The target is a protein-tyrosine-phosphatase from Alphaproteobacteria. Its binding site here is a highly charged patch of loops and flanking helices, approached by a 64-residue helical minibinder.

Target sequence: MFEIAAVPLERGTLGVAPLPGHESSLATDVETIRDWGAAAVVSMTPTEEMQRLGAQDLPIALDAAGIIWHALPITDFGAPQAASDAQWANLSRALHAELDAGRKVLLHCRGGRGRSGMVALRLMVERGVDPASALAELRTLRPGAVETEAQLAWATAGVP

Starting binder: METFEEQVKRIDKEIDKIDDLRSIIVFLKQKGINPEELKKLFDFANKEYKKLEEKLEKLIKENQ

This is the structural model for those sequences.
């Protein structure tokens, strides 16, 4: 079942979810994302993983719904590698701009816990939320969020 | 006889089950339940996940 864990911020809202179209139809799940009010969606699942799992049309479906799509491919259990610092800097600027405007940003990976939880935590920490408080809140809203020590380390390294 | 697509789906279901297990382990560790033992179990689950992904990669390569 496709469900969005909403994480309200001082400005804007983050959402954490599993891969749209994996457990239910892509069309139904994109409708849920639209009805939730996503301005942008970030996919942490690599293109090849999305193709294998039947979600290859997610970017097209989001575009048709007027929702911005971003790719941030991360291998499962992984954290962004140091070589990706510039990519993250550019993406996070765009995401913070959406959040500053009071908009909603959806983050997803395969299961909606590890990779997407890590990115959600990183954005919360970059926005000045205390790392321990942010992790506890995130795990209340999405049990099991942030699965590895490497993911936790990357997310909390974003402290301003 | 199992088709390529059926084999991929079966392995993906095994991966989904390990995902669920990992989330339960993280939750229990968060509650302070045997955190050192659960860390070891989590590491084992991650190794099994990796093996399944490698099996899946090999299966896909062989189908090309």

All structures and outcomes below come from computation, and none has been measured.

The first step is p.Val26Gln, in the binder's first helix, where valine rests against the target's Gly144. The predicted verdict is a weaker binder, so the starting design remains the current lead. The variant has no reliable pose; a longer, polar side chain may fit poorly so near the target's backbone.

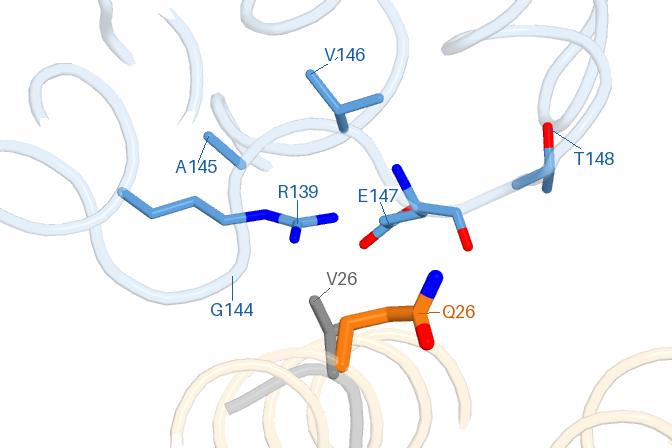
p.Val26Gln overlaid on the earlier pose near target Gly144 and Glu147, with the old side chain gray, the new one orange and target residues blue. Only one of the repeated predictions is pictured each time, with dashes for its possible hydrogen bonds; the text goes by what most predictions agree on, which may be fewer bonds.

Next, p.Asp16Asn changes an aspartate that hydrogen-bonds to target His22 and forms a salt bridge with Arg110, close to Glu23. The replacement is computed to be unfavorable for binding and is dropped. The binder's placement becomes uncertain, suggesting that attraction to Arg110 outweighs any repulsion from Glu23.

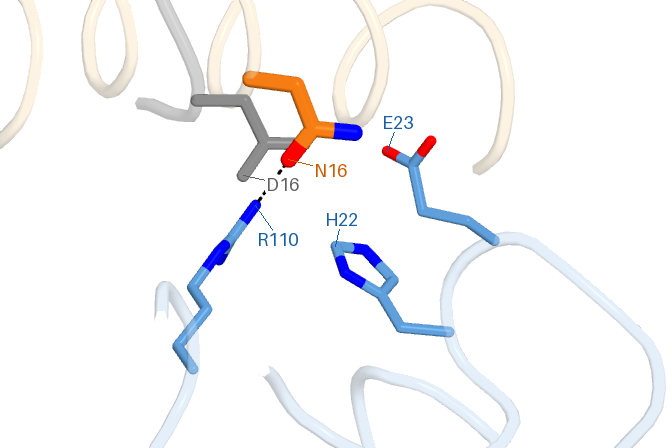
p.Asp16Asn beside target His22, Glu23 and Arg110.

In the second helix, p.Asn46Tyr replaces an asparagine lying against target Phe77. After this step the binder is expected to gain affinity, and it becomes the current lead. Tyrosine also meets Phe77, plausibly offering its ring a broader surface. Nearby, binder Arg22 and Val26 settle against target Glu147, while binder Tyr49 loses its hydrogen bond to target Asp76.

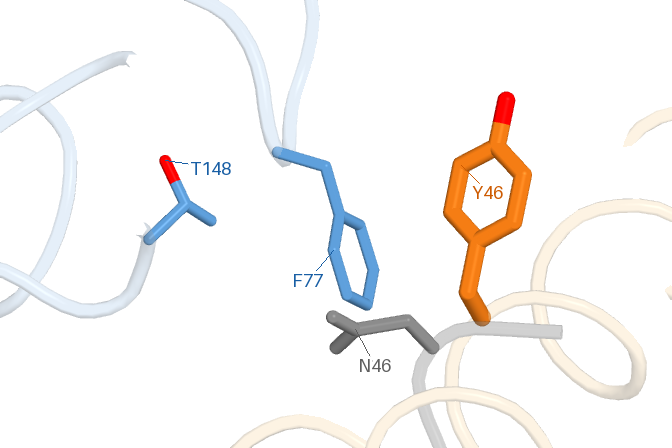
p.Asn46Tyr beside target Phe77 and Thr148.

Further along that helix, p.Leu56Asp alters a leucine touching target Arg52. The modelled verdict is a much weaker binder, and leucine stays. No dependable pose emerges. Although its charge complements arginine, aspartate is short and probably cannot replace leucine's nonpolar contact.

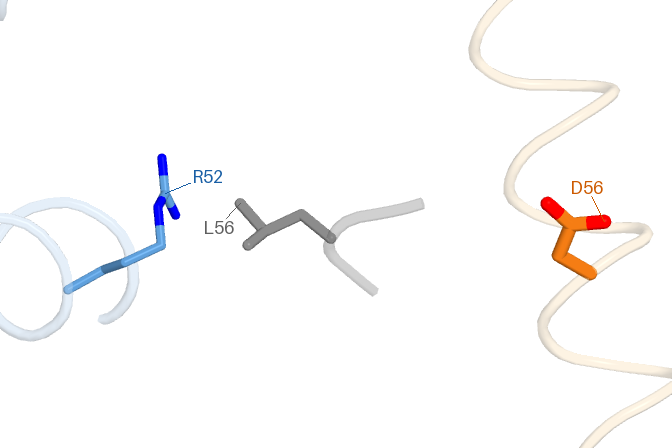
p.Leu56Asp overlaid on the earlier pose beside target Arg52.

With p.Tyr49Phe, a ring lying against target Asp76 and Phe77 loses its hydroxyl. This is predicted to favor binding and is carried forward. Phenylalanine keeps both contacts. The hydroxyl, no longer bonded to Asp76, may have been costly to bury in this setting, though the contacts alone do not explain the gain.

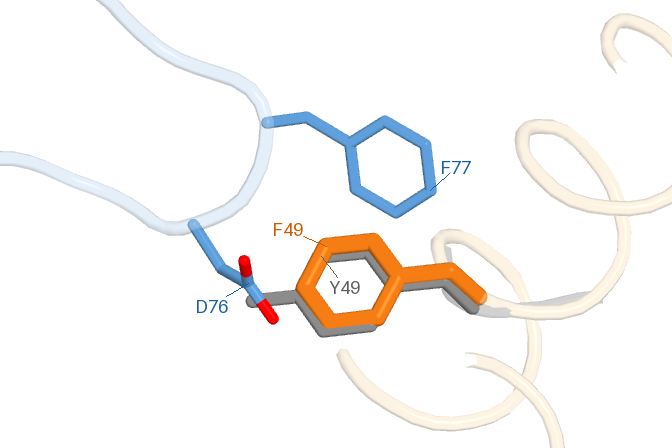
p.Tyr49Phe beside target Asp76 and Phe77.

Early in the first helix, p.Val8Glu replaces another residue resting on target Arg52. A large loss of affinity is expected, so valine stays. The variant cannot be placed with confidence. As at position 56, a nonpolar surface seems more useful here than an opposite charge.

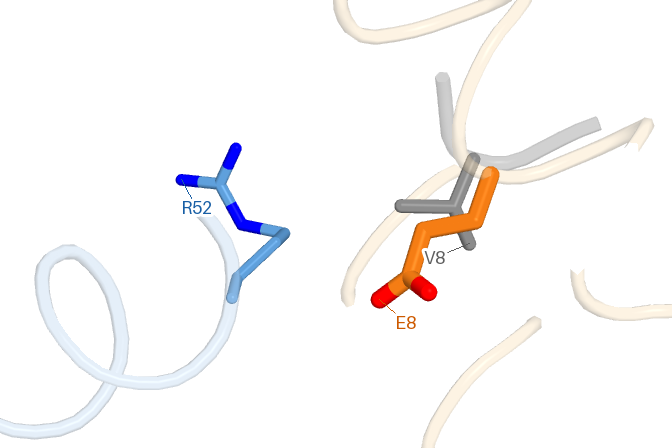
p.Val8Glu beside target Arg52.

The replacement p.Phe27Val shrinks a side chain with no consistent target contact. The computed verdict is a roughly equivalent binder, and the current lead stands. Valine reaches target Pro143, and binder Gln30 hydrogen-bonds to the backbone of target Gly144 and Ala145. However, binder Asp20 loses its salt bridge to target Arg113, perhaps cancelling those gains.

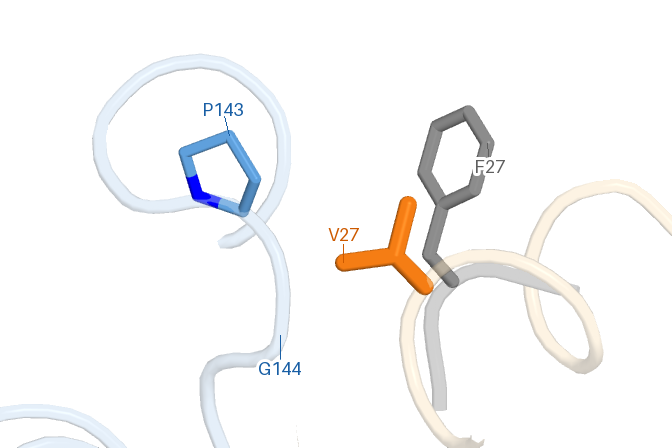
p.Phe27Val beside target Pro143 and Gly144.

In p.Asp19Tyr, the outgoing aspartate pairs with target Arg113 but lies near the like-charged Glu147. The step is predicted to be strongly unfavorable and is discarded. No trustworthy pose results. Losing the salt bridge and pushing a bulky ring among charged groups probably costs more than relieving the repulsion saves.

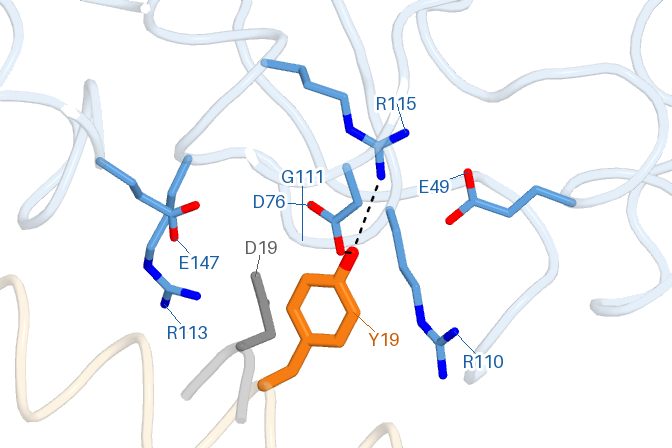
p.Asp19Tyr among target Asp76, Arg110, Arg113 and Glu147.

Next, p.Tyr46Phe removes the hydroxyl from the tyrosine against target Phe77. Modelled affinity falls far below that of the current lead, which keeps tyrosine. The new ring still touches Phe77, so the contacts leave the loss unexplained. The hydroxyl appears to matter despite having no identified partner on the target.

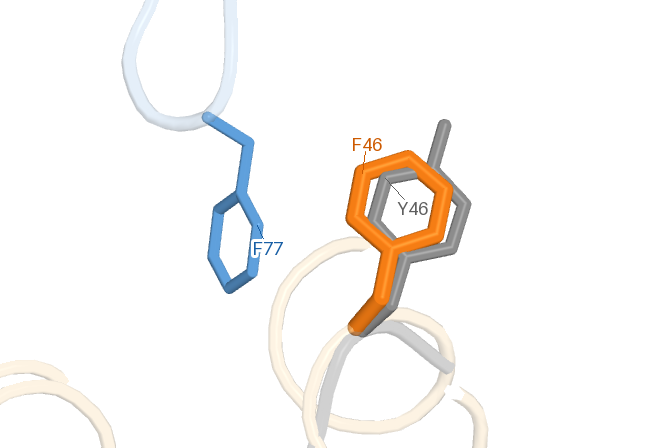
p.Tyr46Phe beside target Phe77.

The step p.Phe49Lys puts a positive charge in place of the ring contacting target Asp76 and Phe77. The predicted verdict is a severely impaired binder, and the ring stays. The pose is unresolved. Lysine could in principle pair with Asp76, but probably covers Phe77 poorly.

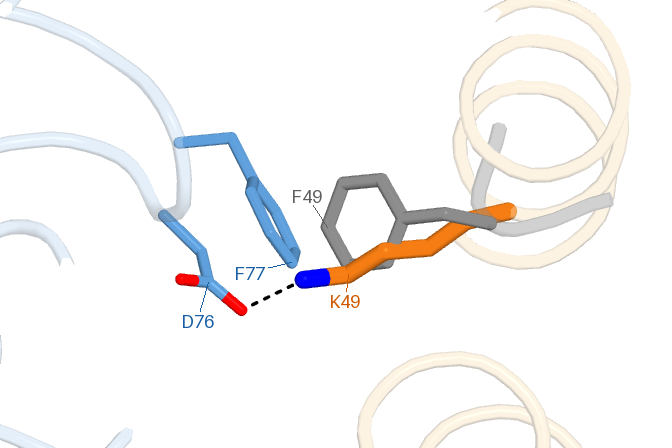
p.Phe49Lys beside target Asp76 and Phe77.

Back in the first helix, p.Arg22Lys changes an arginine that forms salt bridges with target Asp76 and Glu147 and leans on Phe77. The replacement is computed to favor binding and joins the current lead. Lysine keeps these contacts, while binder Asp19 switches its salt bridge from target Arg113 to Arg110 and now lies near Asp76 instead of Glu147. The smaller charged group may fit this network more comfortably.

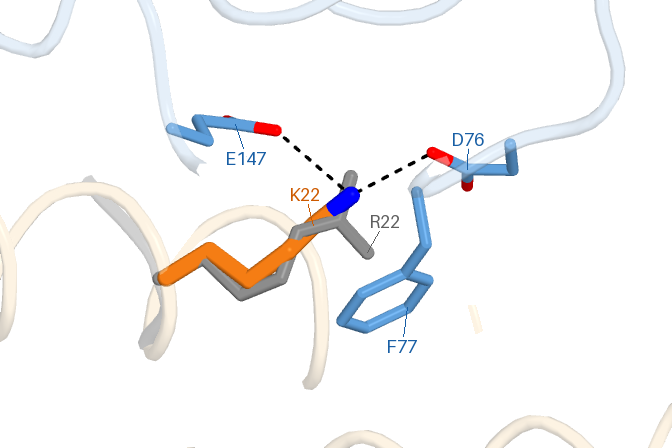
p.Arg22Lys among target Asp76, Phe77 and Glu147.

Now p.Phe49Tyr restores the hydroxyl on the ring against target Asp76 and Phe77. Expected affinity is about level with the current lead, so phenylalanine is retained. Tyrosine makes the same contacts. Phenylalanine's earlier advantage may depend on its surroundings, which now include binder Lys22.

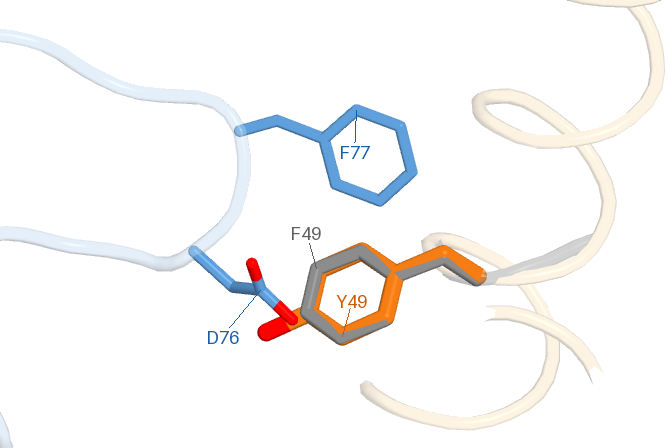
p.Phe49Tyr beside target Asp76 and Phe77.

With p.Leu56Phe, the leucine on target Arg52 becomes aromatic. The modelled verdict is a far weaker binder, which is set aside. It has no convincing pose. Taken with the aspartate result, this suggests that the position depends on size and shape as well as nonpolar character.

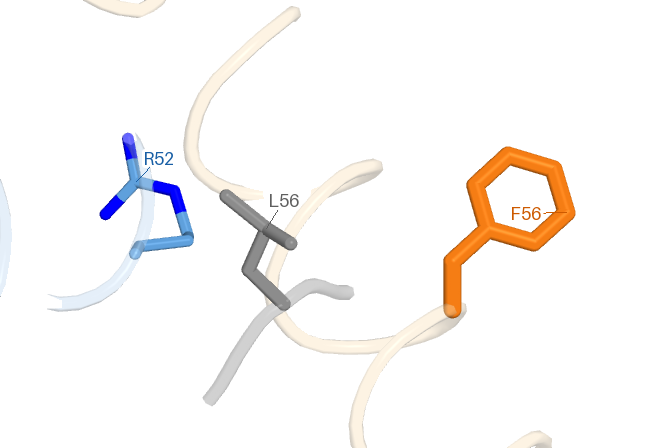
p.Leu56Phe overlaid on the earlier pose beside target Arg52.

The replacement p.Tyr46Val trades the ring against target Phe77 for a small branched side chain. It is predicted to be highly unfavorable and is not kept. Valine still touches Phe77, but binder Val8 and Asp12 no longer nestle against target Arg52, and Asp12 also leaves Leu53. The shorter side chain may seat the binder differently, and new polar contacts with target Arg113 and Pro143 apparently do not compensate.

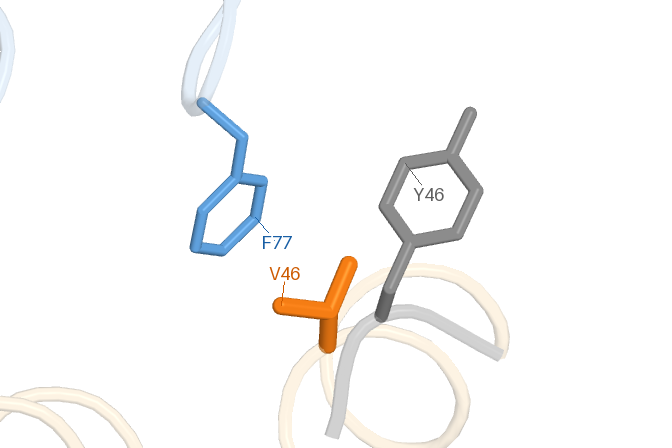
p.Tyr46Val beside target Phe77.

A helical turn away, p.Phe42Met replaces a ring contacting target Phe77, Glu147 and Thr148. The binder is expected to gain affinity and becomes the current lead. Methionine only grazes Phe77 and Glu147, but binder Ala45 now reaches target Phe77. A flexible side chain may let its neighbors sit closer, so less direct contact need not mean a poorer fit.

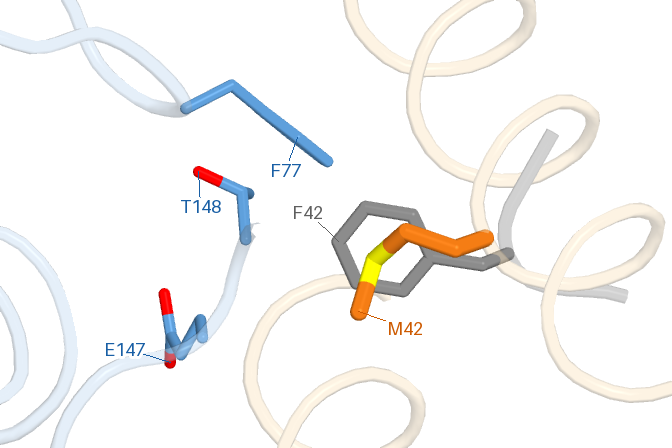
p.Phe42Met near target Phe77, Glu147 and Thr148.

Then p.Lys22Phe replaces the lysine bridging target Asp76 and Glu147. The computed verdict is a greatly impaired binder, and lysine stays. The ring lies against target Phe77 and Glu147, but both salt bridges vanish, as does the contact made by binder Ala45. The two acids most likely need a positive partner.

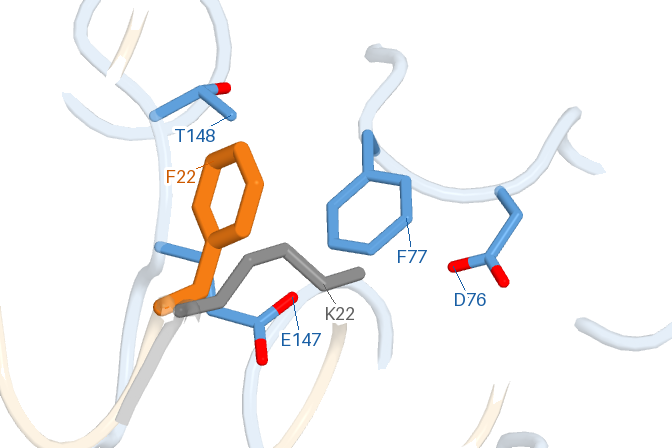
p.Lys22Phe among target Asp76, Phe77 and Glu147.

The step p.Asp12Trp changes an aspartate that pairs with target Arg52 and Arg110, makes a backbone hydrogen bond with Arg110 and touches Leu53. It is modelled as very unfavorable for binding and is rejected. Tryptophan contacts only Arg110, the pose shifts, and binder Val8, Ile15 and Ile18 lose their target contacts. The small acid probably anchors this whole stretch of helix.

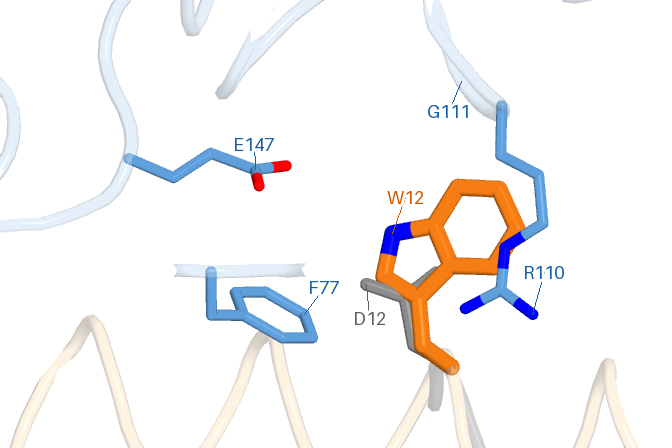
p.Asp12Trp near target Phe77 and Arg110, with the old binder overlaid on the new pose.

With Met42 now in place, p.Tyr46Val again replaces the tyrosine against target Phe77. A large drop in affinity is predicted, and the current lead is unchanged. This time the binder finds no reliable placement, suggesting that methionine does not relieve the need for tyrosine.

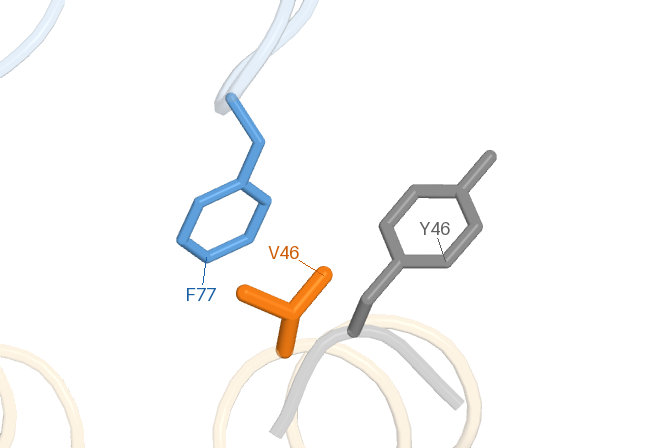
p.Tyr46Val in the Met42 design, beside target Phe77.

The best design overall carries p.Arg22Lys, p.Phe42Met, p.Asn46Tyr and p.Tyr49Phe. Its interface is modelled with confidence, and it is predicted to bind far better than the starting design.

Final binder: METFEEQVKRIDKEIDKIDDLKSIIVFLKQKGINPEELKKLMDFAYKEFKKLEEKLEKLIKENQ

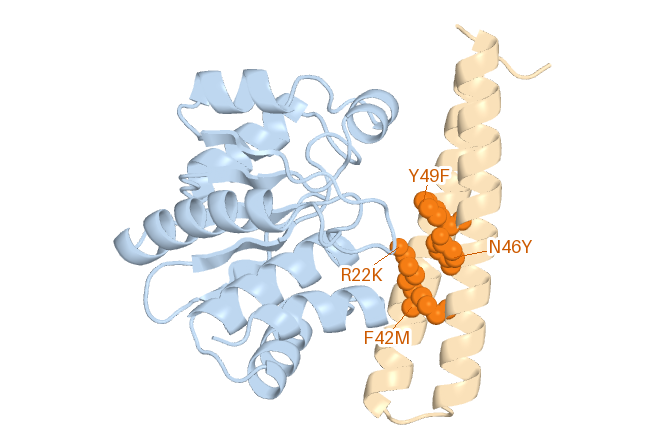
The final complex, with the target pale blue, the binder pale orange and the replaced side chains as orange spheres.

Against this target, the predictions favor matched charges along the binder's first helix: Asp12 between target Arg52 and Arg110, Asp16 and Asp19 near target Arg110, and Lys22 between target Asp76 and Glu147. They also favor modest aliphatic side chains, with binder Val8 and Leu56 on target Arg52 and binder Val26 on target Gly144. Around target Phe77, they prefer a binder with tyrosine specifically at 46, phenylalanine or tyrosine at 49, and methionine over phenylalanine at 42. They disfavor neutralizing the salt-bridging residues or swapping them for bulky rings, trimming Tyr46, enlarging Leu56, and trading a nonpolar contact for a charge merely because an opposite charge lies nearby.